The starting design was a nanobody of 118 residues, modelled against a flavin reductase-like domain-containing protein from Bacillota.

Target sequence: MSKVSMSGSNDFCPQCLYLYGTYKENGEPNYGLFCWATYCWDEGLKFVACIGQDKLTRDRIRAEGVFSASVVSEALLPAADFCGTHPGYEFDKSEKVESEKGGVLNVPVPKASPWTLELQVDKTLHLDDKKESEIYICTIKNVMAEEYLAGDADFEKRLRQAAPVISVSDKYLSINPAPLGDWGSMG

Starting nanobody: QVQLVESGGGLVQAGGSLRLSCVVSGSFRKVLISGWYRQAPGKQRELVAAIDAAGDLYYVDSVKGRFTISKDNAKKTVYLQMNSLKPEDTADYFCNLYIYNGGTSHVWGQGTQVTVSS

Co-folded model of the target and the binder:
């Protein structure tokens, strides 16, 4: 078995998948589907998001400094896919995603997501001199979670019930919720 | 590079019909939405009609029942059939694709003028 050199690509690199929510100027929710996100630690857990140009979501984050990021469950996936494939300026997404208000921030929360982060932007970095793509470093101000995720139930059962979706390239994949082992104990 | 070439615009009397065509060439991974926009003098560009990858159709209220969007995948062409034309339909009409090619973006044609005389 041998390896080959390839062009730069993330085609087989799994990525977390989030539905970002913002309120439009008219007060209605708008959502976008994004996988350019991660976490970092700086005196606490931070959310890191990269958003490209010509997005209603980016423009609303610029205006309000807050947004939600929601885990895409298998139940939410059809609506999330619509949100990721239709631009928000042209297509109204408020009827595709049943929403409620955030508990702390003025952000929409999709009712079908099991876990929503309410995010406040701390810092914005620009990827180019034209400032079209932006990276946000965010404080997590609140989590809106399904009740079964707030308790002491076993991890596999909770993850199986939440049924989160990941992306690889342009494909959606389920996660096998059975853990392979604990960190530090794989020997 | 993706290129869009529109044709079929022109001058037409109110109540008449026109068919706009948009020939698509170039390389991309996926077309998410094919659409037509228009821009009248002094106004913002607005979406007129769209067809998404699932085949669902979208129209602005002012053209419902009068305009029909369609596509011919073999000819790589997007059409807008415009019936019962009104002077209010006078505008530059632009073909647009919302594509996926590592990220999502709009690709625009150069536009074709439609003038509806009373």
């Amino acid at each position: 078995m041998s390896k080959v050199s390839m062009s730069g690509s993330n085609d087989f690199c799994p990525q977390c998948l989030y539905l970002y929510g913002t309120y439009k100027e008219n007060g209605e929710p708008n959502y976008g589907l994004f996988c350019w996100a991660t976490y970092c630690w700086d005196e606490g857990l931070k959310f890191v998001a990269c958003i490209g140009q010509d997005k209603l979501t980016r423009d609303r984050i610029r205006a309000e400094g807050v947004f939600s990021a929601s885990v895409v469950s298998e139940a939410l996936l059809p609506a999330a896919d619509f949100c990721g494939t239709h631009p928000g300026y042209e297509f109204d997404k408020s009827e595709k995603v049943e929403s409620e208000k955030g508990g702390v921030l003025n952000v929409p929360v999709p009712k079908a997501s099991p876990w929503t982060l309410e995010l406040q932007v701390d810092k914005t970095l620009h990827l180019d001199d034209k400032k079209e793509s932006e990276i946000y470093i965010c404080t997590i101000k609140n989590v809106m979670a399904e009740e079964y995720l707030a308790g002491d139930a076993d991890f596999e059962k909770r993850l199986r019930q939440a049924a989160p979706v990941i992306s690889v390239s342009d494909k959606y994949l389920s996660i096998n919720p059975a853990p392979l082992g604990d960190w530090g104990s794989m020997g | 590079q993706v290129q869009l070439v529109e044709s079929g615009g022109g001058l037409v009397q109110a109540g008449g019909s026109l068919r706009l065509s948009c020939v698509v060439s170039g390389s991309f991974r996926k077309v998410l939405i094919s659409g037509w926009y228009r821009q009248a003098p002094g106004k913002q560009r607005e979406l007129v009609a769209a067809i998404d990858a699932a085949g669902d159709l979208y129209y602005v209220d002012s053209v419902k029942g009068r305009f029909t969007i369609s596509k011919d995948n073999a000819k790589k062409t997007v059409y807008l059939q415009m019936n019962s034309l009104k002077p209010e339909d006078t505008a530059d009409y632009f073909c647009n694709l919302y594509i996926y090619n590592g990220g999502t973006s709009h690709v625009w044609g150069q536009g074709t003028q439609v003038t509806v005389s009373s």

Residues are numbered sequentially along each chain, not by an antibody scheme. Every structure and outcome described here was computed, and none was measured.

The nanobody sat mainly on a target stretch running from helical T85 into a loop bearing H86, P87, E90 and F91. From CDR1, L32 lay against target T85 and I33 against H86 and F91, while R29 hydrogen-bonded to target S169. From CDR2, D52 hydrogen-bonded to target H86 and Y58 rested on F91. Framework residues Y37 and L47 met target E90, with L47 also reaching F91. In CDR3, Y98 covered target T85, H86 and P87, and H106 touched P87. Each mutant was compared with the parent, the best design up to that point, and all substitutions were in the nanobody.

Y58W+Y98I enlarged the ring on target F91 and put a branched aliphatic group in place of the ring over target T85, H86 and P87. The pair was predicted to be severely damaging. No reliable binding pose emerged, so new contacts could not be read. Isoleucine may have covered too little surface, or tryptophan may have been too bulky.

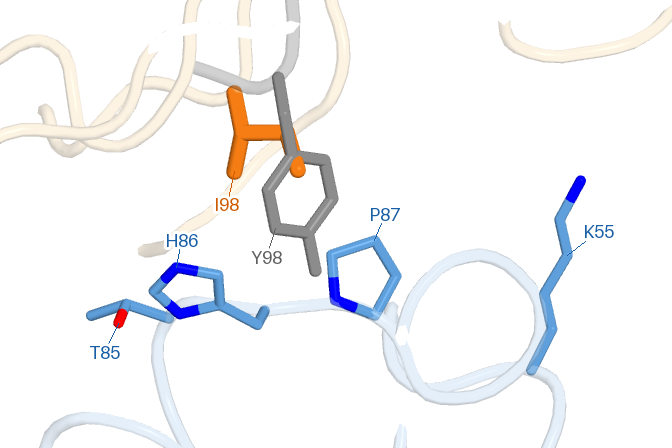
Y98I beside target K55, T85, H86 and P87, with the old side chain in gray, the new one in orange and target residues in blue. Here and below, any dashes link polar atoms that lie close in one sampled model; the text follows the consensus of the predictions, so the two can differ.

A50I+Y100W added bulk at two light contacts: A50 in CDR2 grazed target F91, and Y100 in CDR3 grazed target D170. Binding was predicted to diminish sharply, and the complex could not be placed with confidence. A light contact need not mean that there is room to fill.

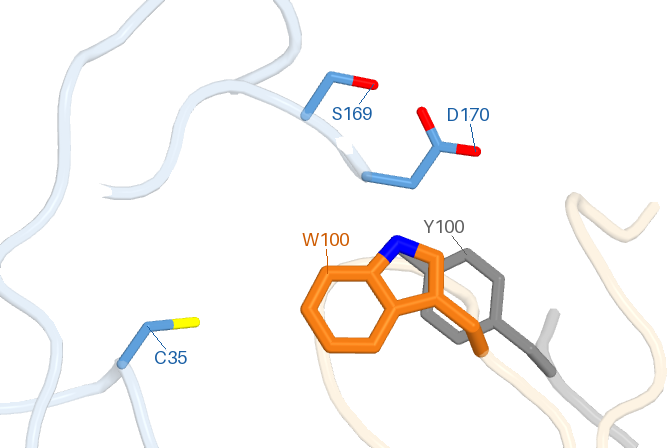
Y100W beside target C35, S169 and D170.

L32F+Y58R+Y98F altered the leucine on target T85, the tyrosine on target F91 and the tyrosine spanning target T85 to P87. This mutant was predicted to diminish binding. F32 still met target T85, and R58 lay on F91 while hydrogen-bonding to the E90 backbone. Nanobody R29 gained a salt bridge with target D11, and Y100 engaged the target's S169 backbone and D170. However, F98 lacked the contact with target H86, and L47 left F91. Thinner packing at the centre may have outweighed the new polar bonds.

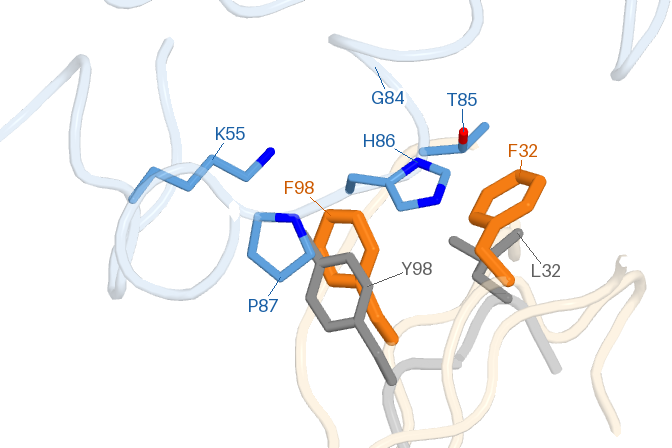
Y98F and L32F beside target K55, G84, T85, H86 and P87.

In L32Y+A50K+Y58L, the leucine against target T85 became aromatic, while the alanine and tyrosine at target F91 became lysine and leucine. The predicted damage was large, and no dependable pose remained. Placing a charge beside a nonpolar ring while removing its aromatic partner could have been costly.

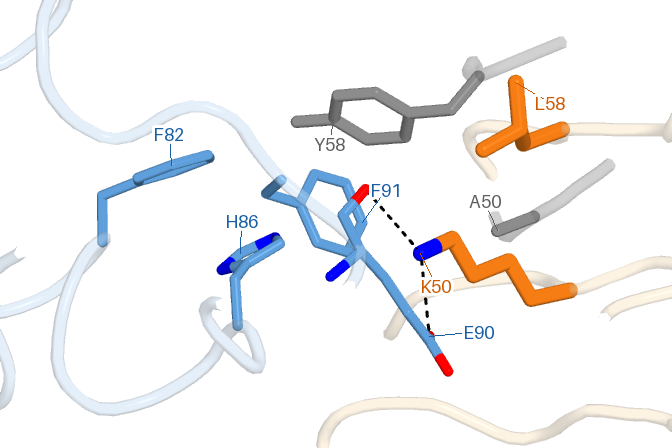
A50K and Y58L beside target F82, H86, E90 and F91.

Y58T+Y98F shortened the side chain on target F91 and removed the hydroxyl from the ring over target T85, H86 and P87. It was predicted to diminish binding greatly, with no convincing pose. F98 had been compatible with a pose alongside F32 and R58, which cast suspicion on threonine, probably too short to cover target F91.

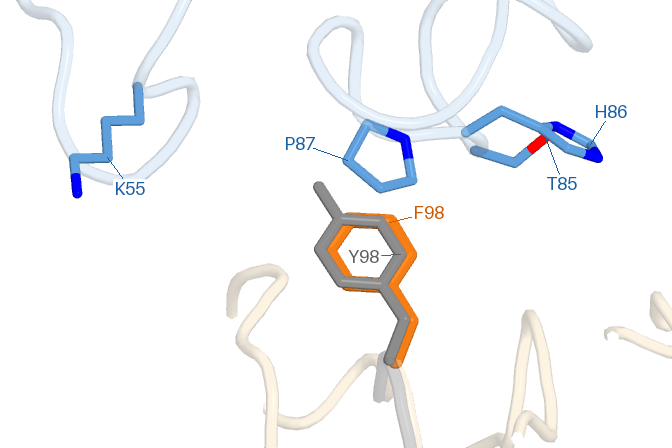
Y98F beside target K55, T85, H86 and P87.

L32H+D52N+H106Y changed the leucine on target T85, the aspartate bonded to target H86 and the histidine on target P87. Together these were predicted to be highly damaging, and the mutant found no settled position. Asparagine keeps the size of aspartate but loses the charge that may suit a histidine partner, although either accompanying substitution could have been responsible.

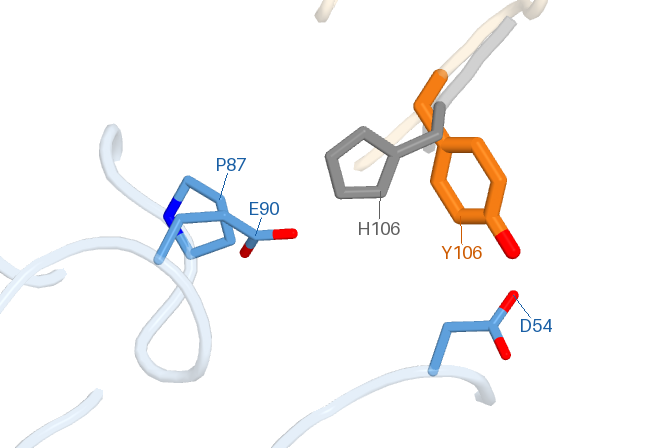
H106Y beside target D54, P87 and E90, with the mutant laid onto the parent's pose.

Y100L+G102I changed two CDR3 residues that only brushed the target, Y100 at D170 and G102 at W36. The pair was predicted to boost binding and became the parent. I102 now packed against target W36, whereas L100 still only skimmed D170. Nanobody R29 formed a salt bridge with target D11 and the T104 backbone bonded to target K55, although Y98 lost target H86. Giving an indole ring a nonpolar partner where glycine offered no side chain was the likeliest benefit, but it was not tested alone.

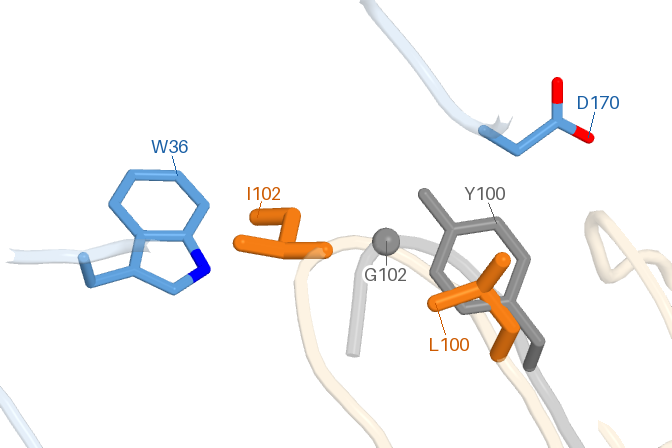
G102I and Y100L beside target W36 and D170.

Y98W+L100Y enlarged the ring now lying on target T85 and P87 and restored tyrosine in place of the leucine near target D170. Predicted binding diminished. W98 held target P87 but not T85, Y100 made no lasting contact, and the bond from the T104 backbone to target K55 disappeared. Nanobody I33 did gain target P87, but two larger residues close together may have displaced CDR3.

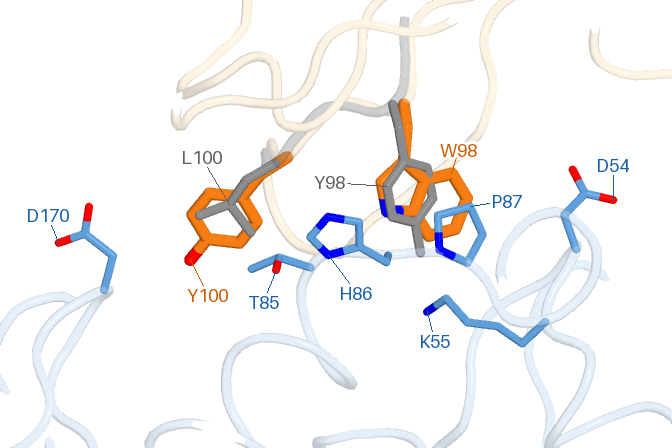
Y98W and L100Y beside target D54, K55, T85, H86, P87 and D170.

I33Y+L100Y put tyrosines in place of the isoleucine on target H86 and F91 and the leucine at the edge of target D170. This combination was predicted to be damaging. Y33 kept target F91 and exchanged H86 for P87, while Y100 only brushed target S169 and D170. These modest shifts did not clearly explain the result.

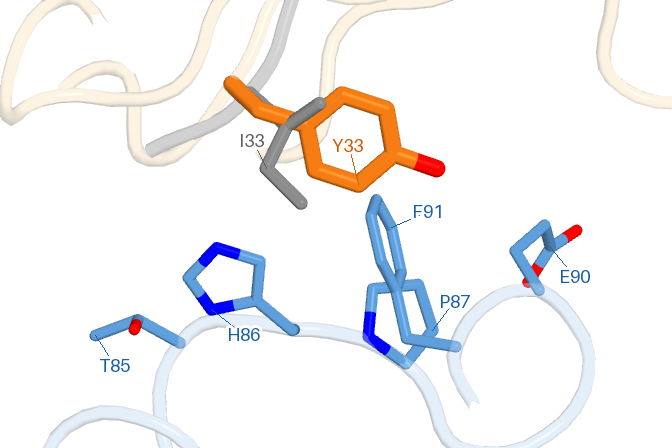
I33Y beside target T85, H86, P87, E90 and F91.

At the same positions, I33W+L100S set a larger ring where isoleucine met target H86 and F91, and a small polar group where leucine grazed target D170. A steep fall in binding was predicted, with no trustworthy pose. The indole may have been too large for this central site, though the serine could also have contributed.

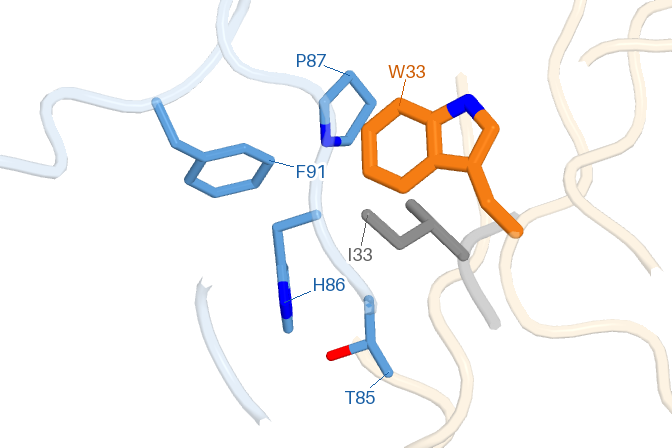
I33W beside target T85, H86, P87 and F91.

L100Y+N101S+S105N replaced the leucine near target D170 and two CDR3 residues that had no steady contact. The mutant was predicted to diminish binding. S101 and N105 likewise stayed clear of the target, Y100 made only glancing contact with target S169 and D170, and R29 lost its hydrogen bond to S169. L100Y had now appeared in three unfavorable mutants of this parent, suggesting that tyrosine suited this version of the loop poorly.

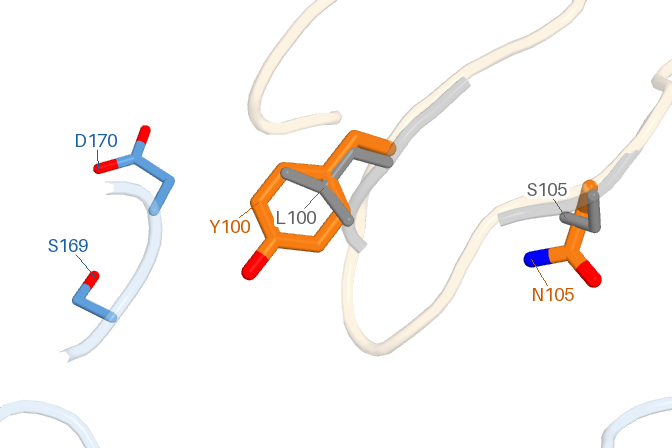
L100Y and S105N beside target S169 and D170.

I33Y+Y98W+S105N changed the isoleucine on target H86 and F91, the tyrosine on target T85 and P87, and a serine with no stable contact. The combination was predicted to be advantageous, and it was carried forward as the parent. Y33 lay on target P87 and F91, W98 spanned T85, H86 and P87, and N105 grazed target Q53. Nanobody Y58 gained target H86 and L100 settled against D170, although T104 lost its hydrogen bonds to target K55. Broad rings plausibly covered the target's histidine, proline and phenylalanine more completely. Each substitution had earlier been part of an unfavorable mutant containing L100Y, so either their union or the retained leucine may have mattered.

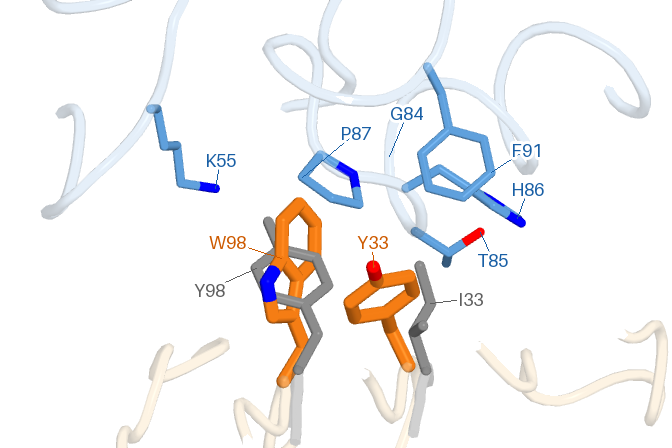
Y98W and I33Y beside target K55, G84, T85, H86, P87 and F91.

Y33W+I102W introduced tryptophans for the tyrosine on target P87 and F91 and the isoleucine on target W36. It was predicted to diminish binding substantially. W33 reached target H86 as well as P87 and F91, and W102 stayed on W36. Yet nanobody L32, Y37 and L47 lost their packing on target T85, E90 and F91, respectively. The larger rings may have propped the surfaces apart, gaining local contact at the expense of the surrounding fit.

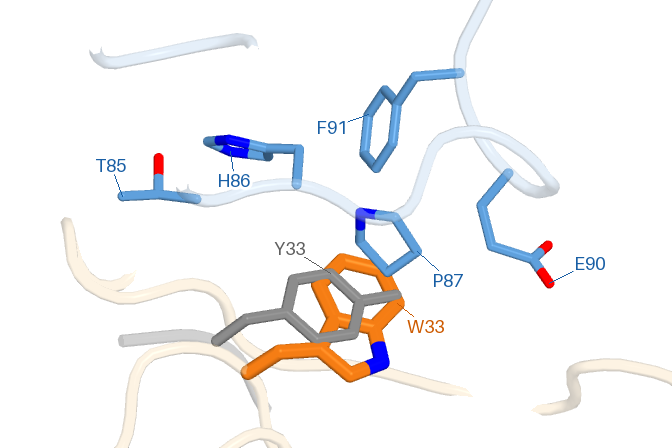
Y33W beside target T85, H86, P87, E90 and F91.

D52L+Y58R replaced the aspartate hydrogen-bonded to target H86 and the tyrosine lying across H86 and F91. The prediction was of heavy damage, and no credible pose was found. Leucine's side chain cannot accept a hydrogen bond, and arginine offers no ring, so target H86 may have lost two suitable partners at once.

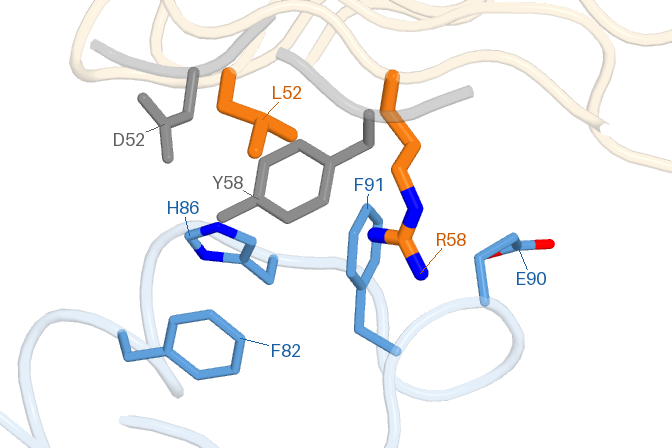
Y58R and D52L beside target F82, H86, E90 and F91.

L100Y+T104I exchanged the leucine now packed on target D170 and a threonine that no longer held any steady contact. This pair was predicted to boost binding, and it replaced the parent. Y100 packed on target D170 and hydrogen-bonded to the backbone of S169 and D170, while I104 lightly touched target Q53 and G84. Tyrosine can both cover a surface and bond through its hydroxyl, which leucine cannot. Given its earlier showing, any benefit probably depended on how the surrounding residues, perhaps including I104, positioned the loop.

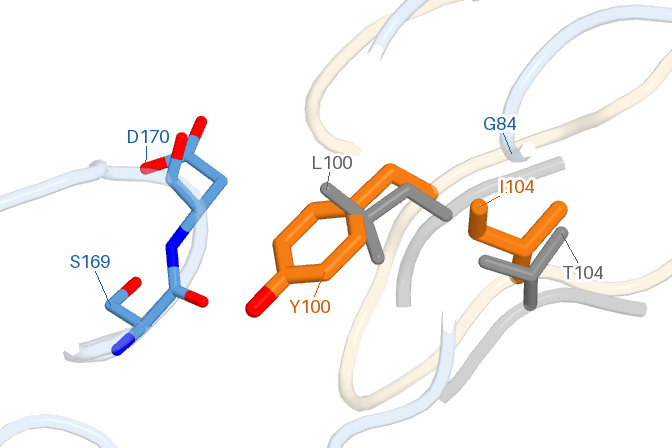
L100Y and T104I beside target G84, S169 and D170.

A50W+W98S enlarged the alanine bordering target F91 and stripped away the ring covering target T85, H86 and P87. It was predicted to be strongly damaging and yielded no reliable pose. Crowding at position 50 and a gap at position 98 were both plausible causes.

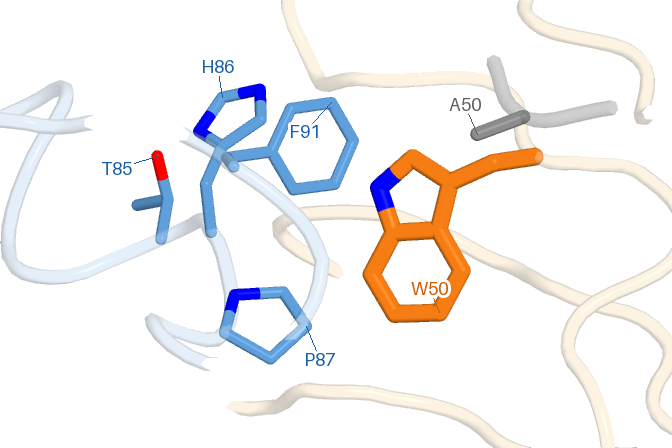
A50W beside target T85, H86, P87 and F91.

The best design was therefore the L100Y+T104I mutant, predicted to bind far better than the start. It differed from the start by I33Y+Y98W+G102I+T104I+S105N, with position 100 back at tyrosine.

Final nanobody: QVQLVESGGGLVQAGGSLRLSCVVSGSFRKVLYSGWYRQAPGKQRELVAAIDAAGDLYYVDSVKGRFTISKDNAKKTVYLQMNSLKPEDTADYFCNLWIYNIGINHVWGQGTQVTVSS

Its interface was modelled with confidence. It included salt bridges from R29 to target D11 and from K30 to target D170, while H106 packed on and hydrogen-bonded to target Q53.

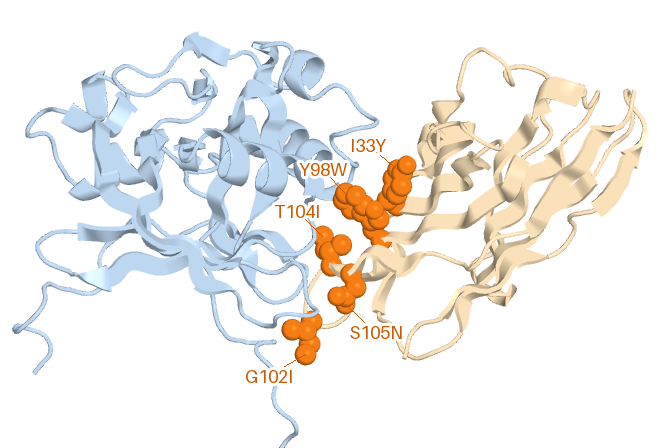
The whole final complex, with the target in pale blue, the nanobody in pale orange and side chains that differ from the start as orange spheres.

For this target, the predictions favored aromatic cover of its T85, H86, P87 and F91 by nanobody Y33, Y58 and W98, supported by L32, Y37 and L47 and by an aspartate at 52 bonded to target H86. At the margins they favored isoleucine at 102 against target W36, basic residues at 29 and 30 facing target D11 and D170, and, in a suitable loop context, tyrosine at 100 against the target's S169 and D170 backbone. They disfavored mutants that enlarged A50, placed tryptophan at 33, replaced L32, D52 or Y58, or removed the ring at 98. Because substitutions always came in groups, these preferences applied most securely to the combinations tried.